The starting design was an antibody Fv, a pair of heavy and light variable domains, with no reliably predicted position on its target, an ArsR-family transcriptional regulator from Desulfovibrionaceae. All structures and binding outcomes here were computed, not measured. Residues are numbered sequentially along each chain, not by an antibody convention.

Target: MHLMEQLAERLKGLSDPTRLRLLALLDCGELCICDLMEALSLPQSKVSRHMSFLKKSGWVTSHRKGKWVYYTLADPDDQLQVAILTTLREYLPNLAVGAEDHERLKQYLKIKNADSCG

Starting design: VH: EVQLVESGGALVQPGRSLRLSCAASGFTFEGASMHWVRQAPGKGLEWVSGIEFPPSRVGYADSVKGRFTISRDNAKNSLYLQVNSLRAEDTALYYCVKEGPDPDDEYEDDFGMLYWGQGTLVTVSS VL: DIVMTQFPLSLPVTPGEPASISCRSSQSLEDSDGISLLDWYLQKPGQSPQLLIYLASNRASGVPDRFSGSGSGTDFTLKISRVEAEDVGVYYCMQTVGPYTFGQGTRLEIK

In silico complex, binder last:
Amino acid sequence: MHLMEQLAERLKGLSDPTRLRLLALLDCGELCICDLMEALSLPQSKVSRHMSFLKKSGWVTSHRKGKWVYYTLADPDDQLQVAILTTLREYLPNLAVGAEDHERLKQYLKIKNADSCG
Amino acid sequence: EVQLVESGGALVQPGRSLRLSCAASGFTFEGASMHWVRQAPGKGLEWVSGIEFPPSRVGYADSVKGRFTISRDNAKNSLYLQVNSLRAEDTALYYCVKEGPDPDDEYEDDFGMLYWGQGTLVTVSS
Amino acid sequence: DIVMTQFPLSLPVTPGEPASISCRSSQSLEDSDGISLLDWYLQKPGQSPQLLIYLASNRASGVPDRFSGSGSGTDFTLKISRVEAEDVGVYYCMQTVGPYTFGQGTRLEIK
């Protein structure tokens, strides 16, 4: 894949409101699928598809922790990706929908069973 | 290997209730999206209800809303369908179904209703 | 509810020849990314249904490559490039946009 095509594919990962909301949530740290579902009020199948797109686009990574899979923001691998991620992390919290998502997440995390996810 | 074994189907009169059960094994049950799908004798497939894992989200077909209740018991690896106020049109073979991918499986690629049991027969007749 | 309509309802086929089954939805099945939320299932005689195709065009694990899915929006097609005796059964499309609904089924039989 040429570098211009690679950049275009990476940027397509960001061109969706749901994926931007997911990135904003992951700025708080690692989260599992059910955290993301609750914060966005979306079904598992939709969240899973968006997370797969973000993984393929290089914006998130995942790892298994016990019996559950957790997601984090990927470490950027070039200067342009660093700049984009830094800008998004500064800008997205200022959006009203992002604040609502974070509030739902906070409320869920307060009542969440420590060993439940997914 | 994934196994889904349904039970609880019976011959009953209209207006009665049954509890259908599905014993699951071979996967992390509490992480799975599970469904009930029914098939009237000689007819096509009809989705009845689905349940996701936490927060538990449930869905129902319009034909069963208010009468049927899906639930799960993660300690027993069991899915349930409480079927109340049964009608003749509820006569069907009821399948337990596991949908993928699992939220706890990083590498499972397939979406859709991946695993089906053999079904348990509910017959409602006067 | 989203209505799923299949054509034909009965499909007699000579072994070795191609088959094509159509599925139409009463509204678009595309999500916000343009992915069509449409699956295909086969129920062989006396068996439980099995997944063939998910998300309109992705072949499920273990499904022979003679099966292919295509289409978008409201119109979808399942093709079998060369029908074999083991392909006999009833084929169903299913949408997952709203409360899940199946098409009526297409019965494929060997002539």
């Amino acid at each position: 894949m040429h570098l211009m095509e690679q950049l275009a594919e990476r940027l397509k990962g960001l061109s969706d409101p749901t994926r931007l909301r997911l990135l904003a949530l992951l700025d708080c740290g690692e989260l599992c699928i059910c955290d993301l579902m609750e914060a966005l009020s979306l079904p598992q199948s939709k969240v899973s598809r968006h997370m797969s797109f973000l993984k393929k686009s290089g914006w998130v990574t995942s790892h298994r922790k016990g019996k559950w899979v957790y997601y984090t923001l990927a470490d950027p691998d070039d200067q342009l990706q660093v700049a984009i991620l830094t800008t998004l992390r500064e800008y997205l919290p200022n959006l009203a929908v992002g604040a609502e998502d974070h509030e739902r997440l906070k409320q869920y995390l307060k009542i969440k069973n420590a060993d439940s996810c997914g | 290997e994934v196994q889904l074994v349904e039970s609880g189907g019976a011959l009953v009169q209209p207006g009665r209730s049954l509890r259908l059960s599905c014993a699951a094994s071979g996967f992390t049950f509490e992480g799975a999206s599970m469904h009930w799908v029914r098939q009237a004798p000689g007819k096509g497939l009809e989705w009845v209800s689905g349940i996701e894992f936490p927060p538990s989200r449930v869905g129902y077909a319009d034909s069963v809303k208010g009468r049927f209740t899906i639930s799960r018991d993660n300690a027993k690896n069991s899915l349930y369908l409480q079927v109340n106020s049964l009608r003749a049109e509820d006569t069907a073979l009821y399948y337990c179904v596991k949908e993928g991918p699992d939220p706890d499986d990083e590498y499972e690629d397939d979406f859709g209703m991946l695993y089906w049991g053999q079904g348990t027969l509910v017959t409602v007749s006067s | 509810d989203i209505v799923m309509t299949q054509f034909p309802l009965s499909l007699p086929v000579t072994p070795g020849e191609p088959a094509s089954i159509s599925c139409r939805s009463s509204q678009s099945l595309e999500d916000s990314d343009g992915i069509s939320l449409l699956d295909w299932y086969l129920q062989k005689p006396g068996q439980s249904p099995q997944l063939l195709i998910y998300l309109a065009s992705n072949r499920a694990s273990g499904v022979p490559d003679r099966f292919s899915g295509s289409g978008s929006g409201t119109d979808f097609t399942l093709k079998i490039s060369r029908v074999e005796a083991e392909d006999v059964g009833v084929y169903y499309c299913m949408q997952t946009v709203g409360p899940y609904t199946f098409g009526q089924g297409t019965r494929l039989e060997i002539k």

Predicted binding after heavy Glu30Val was worse than that of the starting design. The swap replaced an acid in CDR-H1 with a small, branched hydrophobic side chain. Neither version had a dependable placement on the target, so no contact could explain the difference. The starting sequence remained the working design.

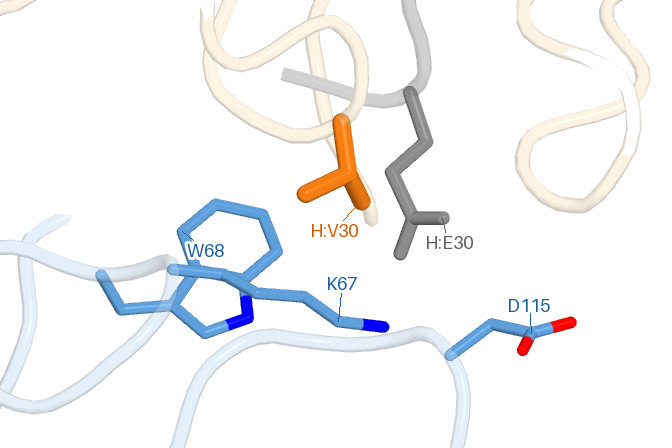
Heavy Glu30Val is shown with the old side chain in gray, the new one in orange, and target Lys67, Trp68 and Asp115 in blue. The close-ups each come from a single predicted structure, whose polar contacts are dashed; only those that persist from model to model count as bonds in the text.

The heavy Pro101Val swap hurt predicted binding. Removing the proline ring may have loosened the CDR-H3 backbone, but the complex was again too uncertain to interpret. Proline was kept.

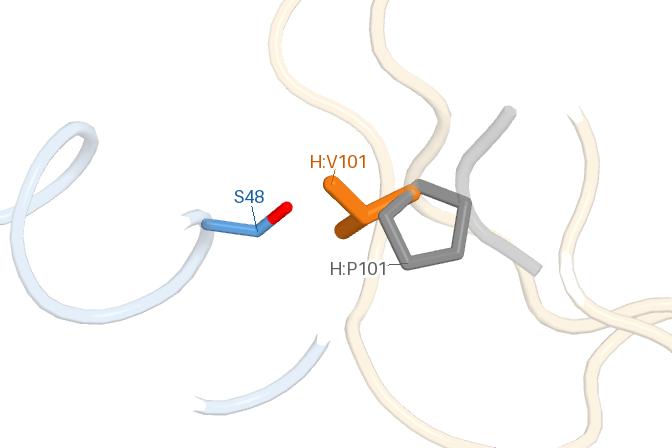
Heavy Pro101Val is shown with target Ser48.

Light Asp31Glu/Leu37Thr was predicted to favor complex formation, and this variant became the working design. The antibody now took a defined position, with light Glu31 in CDR-L1 forming a salt bridge to target Lys46. Light Thr37, in the same loop, made no consistent contact. Glutamate's extra methylene may have brought the charge within reach of the lysine, although the effects of the two swaps could not be separated.

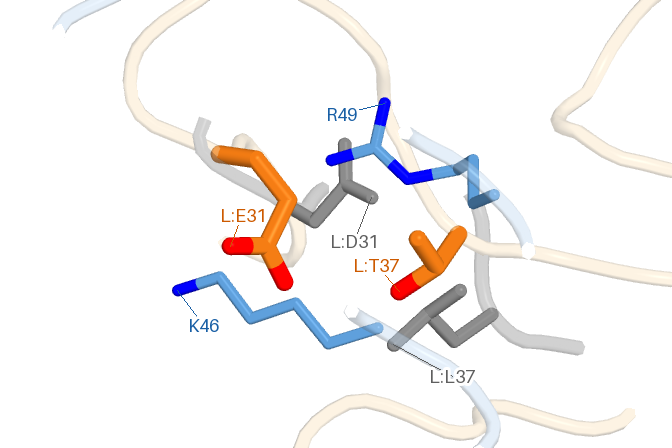
Light Asp31Glu/Leu37Thr is shown with target Lys46 and Arg49.

When heavy Ser33Ala/Pro103Asp/Phe111Tyr was introduced, modelled binding weakened. In the working design, heavy Ser33 in CDR-H1 hydrogen-bonded to target Gln44. In CDR-H3, heavy Pro103 rested against target Tyr71, and heavy Phe111 covered target Ser48, Arg49 and Ser52. The swaps removed a bonding hydroxyl and made two packing residues more polar. Any of them could have cost the variant its defined placement, and none was kept.

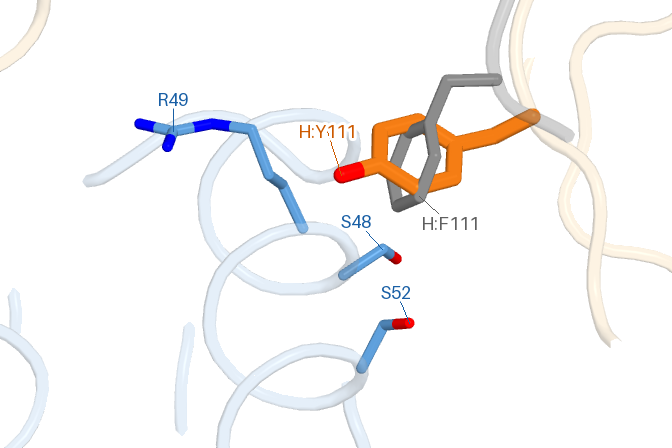
Heavy Phe111Tyr is shown with target Ser48, Arg49 and Ser52.

The heavy Arg57Val variant was predicted to bind less strongly than the working design and was set aside. The CDR-H2 arginine had lain against target Met37, whereas with valine the antibody could not be placed reliably. Arginine offers a long aliphatic stem as well as a charge, and valine probably lacked that reach.

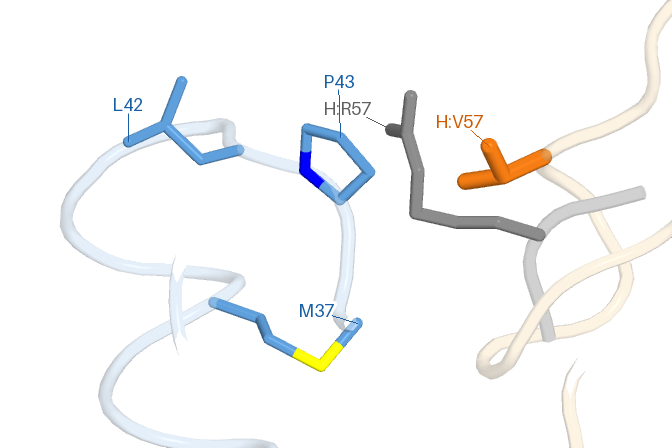
Heavy Arg57Val is shown with target Met37, Leu42 and Pro43.

Computed binding after heavy Pro103Leu/Asp104Ala with light Thr37Asp was far better than that of the working design. Where heavy Pro103 had met target Tyr71, leucine nestled among target Ile33, Gln44, Trp68 and Cys117, and its backbone hydrogen-bonded to that of target Val69. Leucine supplies both a branched hydrophobic group and the backbone NH that proline lacks, which plausibly suited this largely nonpolar patch beside a strand.

Heavy Asp104 had only grazed target Lys55, Ser62, Arg64 and Val69, but alanine lay against target Trp68 and made a backbone hydrogen bond to target Arg64. Light Asp37 brushed target Arg49, where threonine had made no consistent contact. Elsewhere, heavy Arg57 gained a hydrogen bond to the backbone of target Leu42, and heavy Glu106 both bonded to and packed against target Ser62. No single swap could be credited, and all three were carried forward.

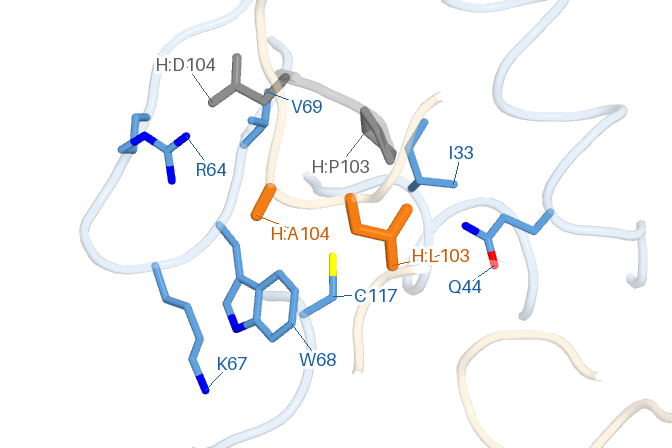
Heavy Pro103Leu/Asp104Ala is shown, with the old binder laid onto the new pose, beside target Ile33, Gln44, Arg64, Trp68, Val69 and Cys117.

Heavy Pro54Arg with light Ser32Thr was about neutral for predicted binding and was not adopted. The CDR-H2 proline had skimmed target Met37, while arginine formed a salt bridge with target Glu38 and a hydrogen bond to target Tyr108. Light Thr32 preserved serine's hydrogen bond to target Asp16. However, heavy Glu52 and Arg57 lost their bonds to the target backbone, so gains and losses appeared to cancel.

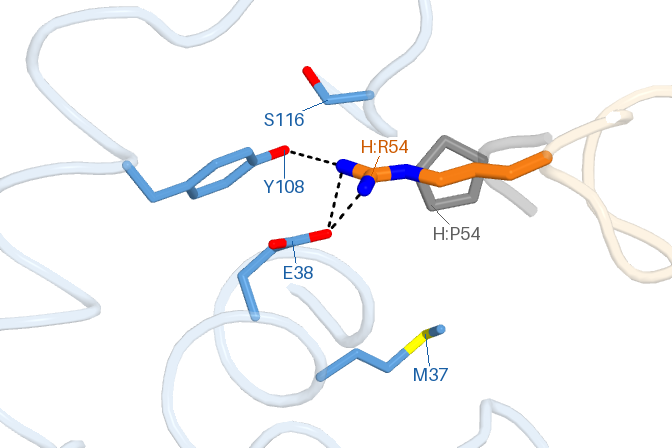
Heavy Pro54Arg is shown with target Met37, Glu38, Tyr108 and Ser116.

Heavy Pro55Ile was predicted to disfavor complex formation and was dropped. This CDR-H2 proline had no regular partner on the target, and isoleucine made only glancing contact with target Met37 and Glu38. Heavy Pro54 gained packing against target Cys34, but heavy Gly31 lost its backbone hydrogen bond to target Gln44. Heavy Pro55 may therefore have served by holding the loops in shape.

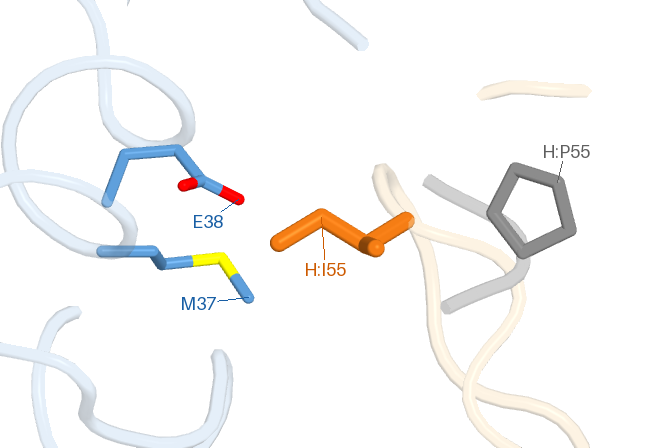
Heavy Pro55Ile is shown with target Met37 and Glu38.

When heavy Phe111Tyr was introduced alone, modelled binding weakened sharply. Phenylalanine had spanned Ser48, Arg49 and Ser52 on a target helix, but tyrosine retained only the first. Heavy Gly31 also lost its bond to target Gln44, and heavy Glu106 let go of target Ser62. The added hydroxyl apparently could not be accommodated without disturbing the fit, and phenylalanine stayed.

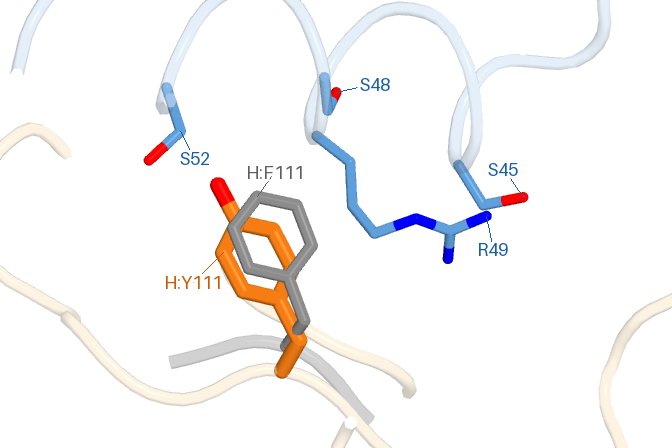
Heavy Phe111Tyr is shown with target Ser45, Ser48, Arg49 and Ser52.

The heavy Pro54Arg/Asp105Ile/Phe111Tyr variant was predicted to bind far less strongly than the working design and was discarded. This time heavy Tyr111 kept the ring's packing and added hydrogen bonds to target Ser52 and the backbone of target Ser48. Heavy Arg54 made only faint contacts, with no salt bridge. Heavy Ile105 in CDR-H3 grazed target Val69, whereas aspartate had also brushed target Arg64. Heavy Glu106 again lost target Ser62, and heavy Leu103 lost target Gln44, suggesting that the new bonds did not repay the disruption elsewhere.

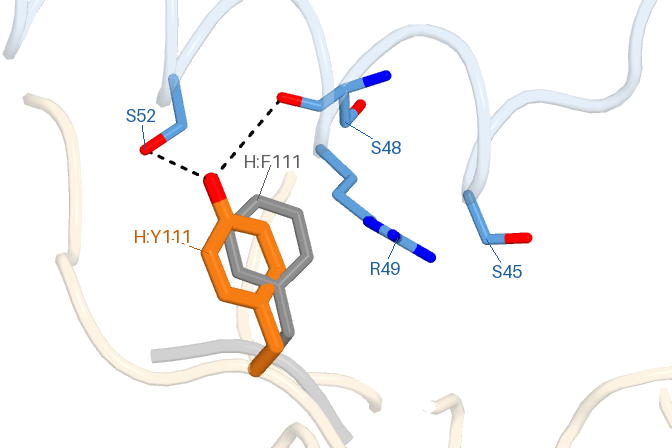
Heavy Phe111Tyr appears beside target Ser45, Ser48, Arg49 and Ser52.

Predicted binding after heavy Glu52Arg/Glu99Asp was far worse than that of the working design, which was retained. Heavy Glu52 in CDR-H2 had lain against target Pro43 and Gln44 and hydrogen-bonded to the latter's backbone, while heavy Glu99 in CDR-H3 scarcely reached target Ser45. The variant had no trustworthy placement. Replacing a hydrogen-bond acceptor with a bulky, positive donor was the likelier cause, though the shortening of heavy Glu99 could also have mattered.

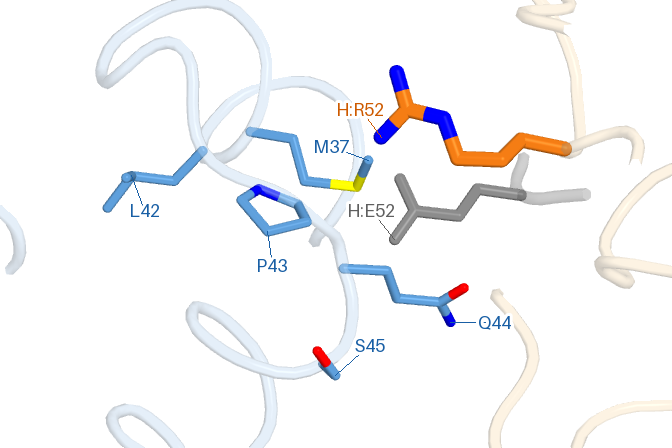
Heavy Glu52Arg is shown with target Met37, Leu42, Pro43, Gln44 and Ser45.

The heavy Phe53Gly swap helped predicted binding and entered the working design. It gave up the CDR-H2 ring's packing against target Cys34 and Cys117 but kept the backbone hydrogen bond to target Gln44. Heavy Arg57 gained a salt bridge with target Glu38, and light Ile35 settled against target Arg49. Less bulk, or a more flexible backbone, may have let the whole antibody sit more favorably.

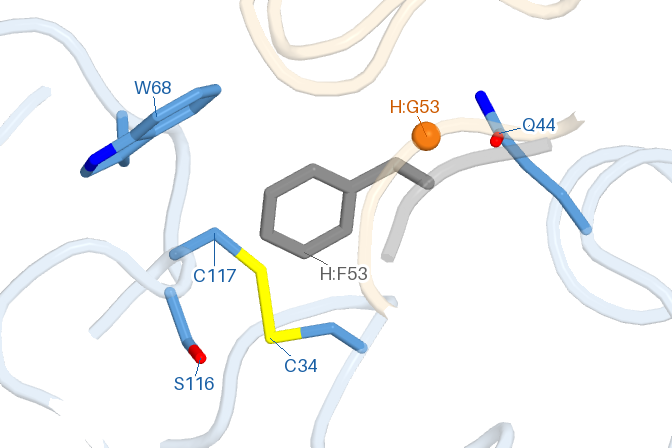
Heavy Phe53Gly is shown with target Cys34, Gln44, Trp68, Ser116 and Cys117.

When heavy Pro101Val/Tyr107Asp/Phe111Tyr was introduced into CDR-H3, computed binding weakened. Heavy Pro101 had rested on target Ser48, which valine only skimmed along with target Gln44. Heavy Asp107 lost tyrosine's slight contact with target Lys55. Heavy Tyr111 hydrogen-bonded to the backbone of target Ser48 and Arg49 but no longer covered target Ser52, and light Asp33 lost its backbone bond to target Asp16. Looser packing along the helix may have been responsible, and none of the swaps was kept.

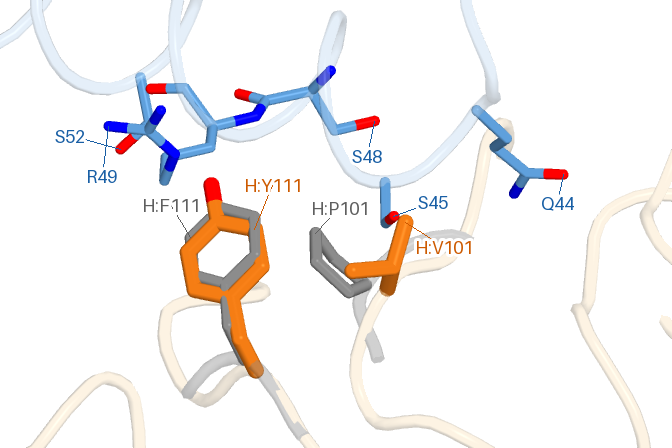
Heavy Pro101Val/Phe111Tyr is shown with target Gln44, Ser45, Ser48, Arg49 and Ser52.

Light Val97Phe was predicted to leave complex formation essentially unaffected. The CDR-L3 valine had no consistent contact, and the larger ring only brushed target Lys46, while light Asp33 lost its backbone bond to target Asp16. The position seemed too peripheral to reward extra bulk, and valine stayed.

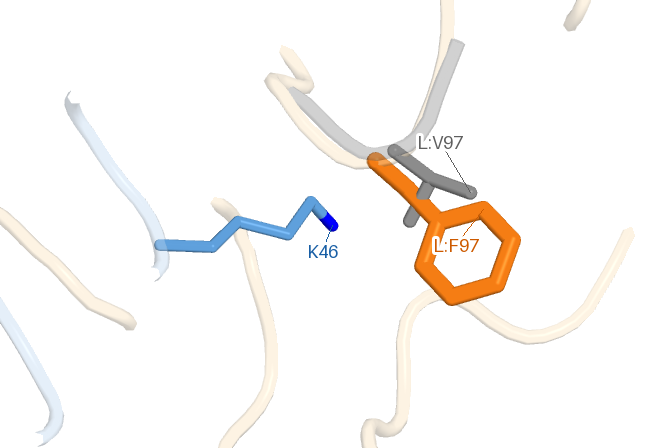
Light Val97Phe is shown with target Lys46.

The variant combining heavy Leu103Val/Ala104Glu with light Ser32Thr was predicted to bind far less strongly than the working design and was rejected. Heavy Val103 still met target Ile33, Gln44 and Trp68, but lost target Cys117 and the backbone pairing with target Val69. Heavy Glu104 and light Thr32 kept the existing bonds to target Arg64 and Asp16, respectively. Neighboring contacts shifted, with heavy Glu106 losing its backbone bond to target Lys55. The shorter, β-branched valine was a plausible cause, though it was never tested alone.

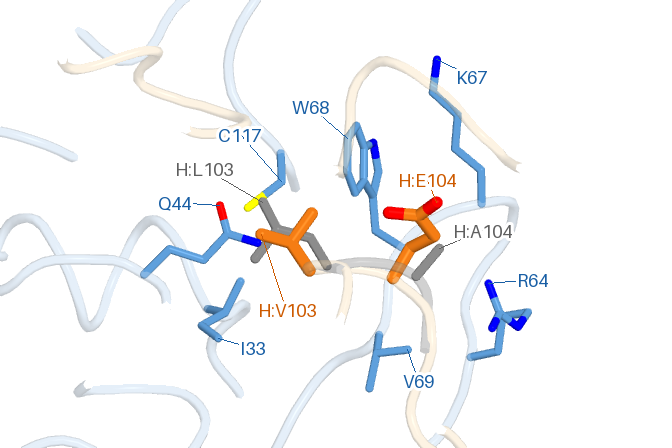
Heavy Leu103Val/Ala104Glu is shown with target Ile33, Gln44, Arg64, Trp68, Val69 and Cys117.

The best design overall carried heavy Phe53Gly/Pro103Leu/Asp104Ala and light Asp31Glu/Leu37Asp. It had a well-defined modelled interface and was predicted to bind far better than the start.

Final design: VH: EVQLVESGGALVQPGRSLRLSCAASGFTFEGASMHWVRQAPGKGLEWVSGIEGPPSRVGYADSVKGRFTISRDNAKNSLYLQVNSLRAEDTALYYCVKEGPDLADEYEDDFGMLYWGQGTLVTVSS VL: DIVMTQFPLSLPVTPGEPASISCRSSQSLEESDGISDLDWYLQKPGQSPQLLIYLASNRASGVPDRFSGSGSGTDFTLKISRVEAEDVGVYYCMQTVGPYTFGQGTRLEIK

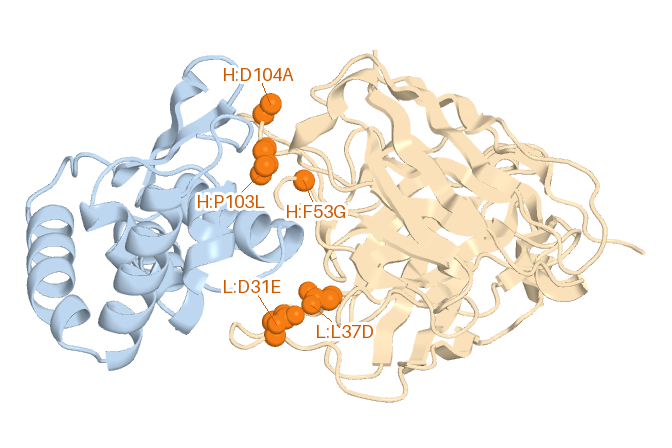
The final complex is shown with the target in pale blue, the binder in pale orange, and side chains that differ from the start as orange spheres.

Against this target, the predictions favor two hydrophobic anchors in CDR-H3. Heavy Leu103 fills the patch around target Ile33 and Trp68 while pairing with the backbone of target Val69, and heavy Phe111 lies along target Ser48, Arg49 and Ser52. Heavy Pro101, a small heavy Ala104 and a hydrogen-bonding heavy Glu106 accompany them. Target Gln44 is met by polar groups, namely the side chains of heavy Ser33 and Glu52 and the backbones of heavy Gly31 and Gly53. Complementary charges complete the interface, with heavy Arg57 facing target Glu38, heavy Glu30 facing target Lys67, light Glu31 and Asp37 facing target Lys46, and light Asp33 facing target Arg19 and Arg49.

In the heavy chain, the predictions argue against tyrosine at 111, which lost ground in every variant that carried it, even when it added hydrogen bonds. They also prefer glycine to phenylalanine at 53, proline to isoleucine at 55, and arginine to valine at 57. On the less direct evidence of combined swaps, they discourage reversing the charge of heavy Glu52 or shortening heavy Leu103.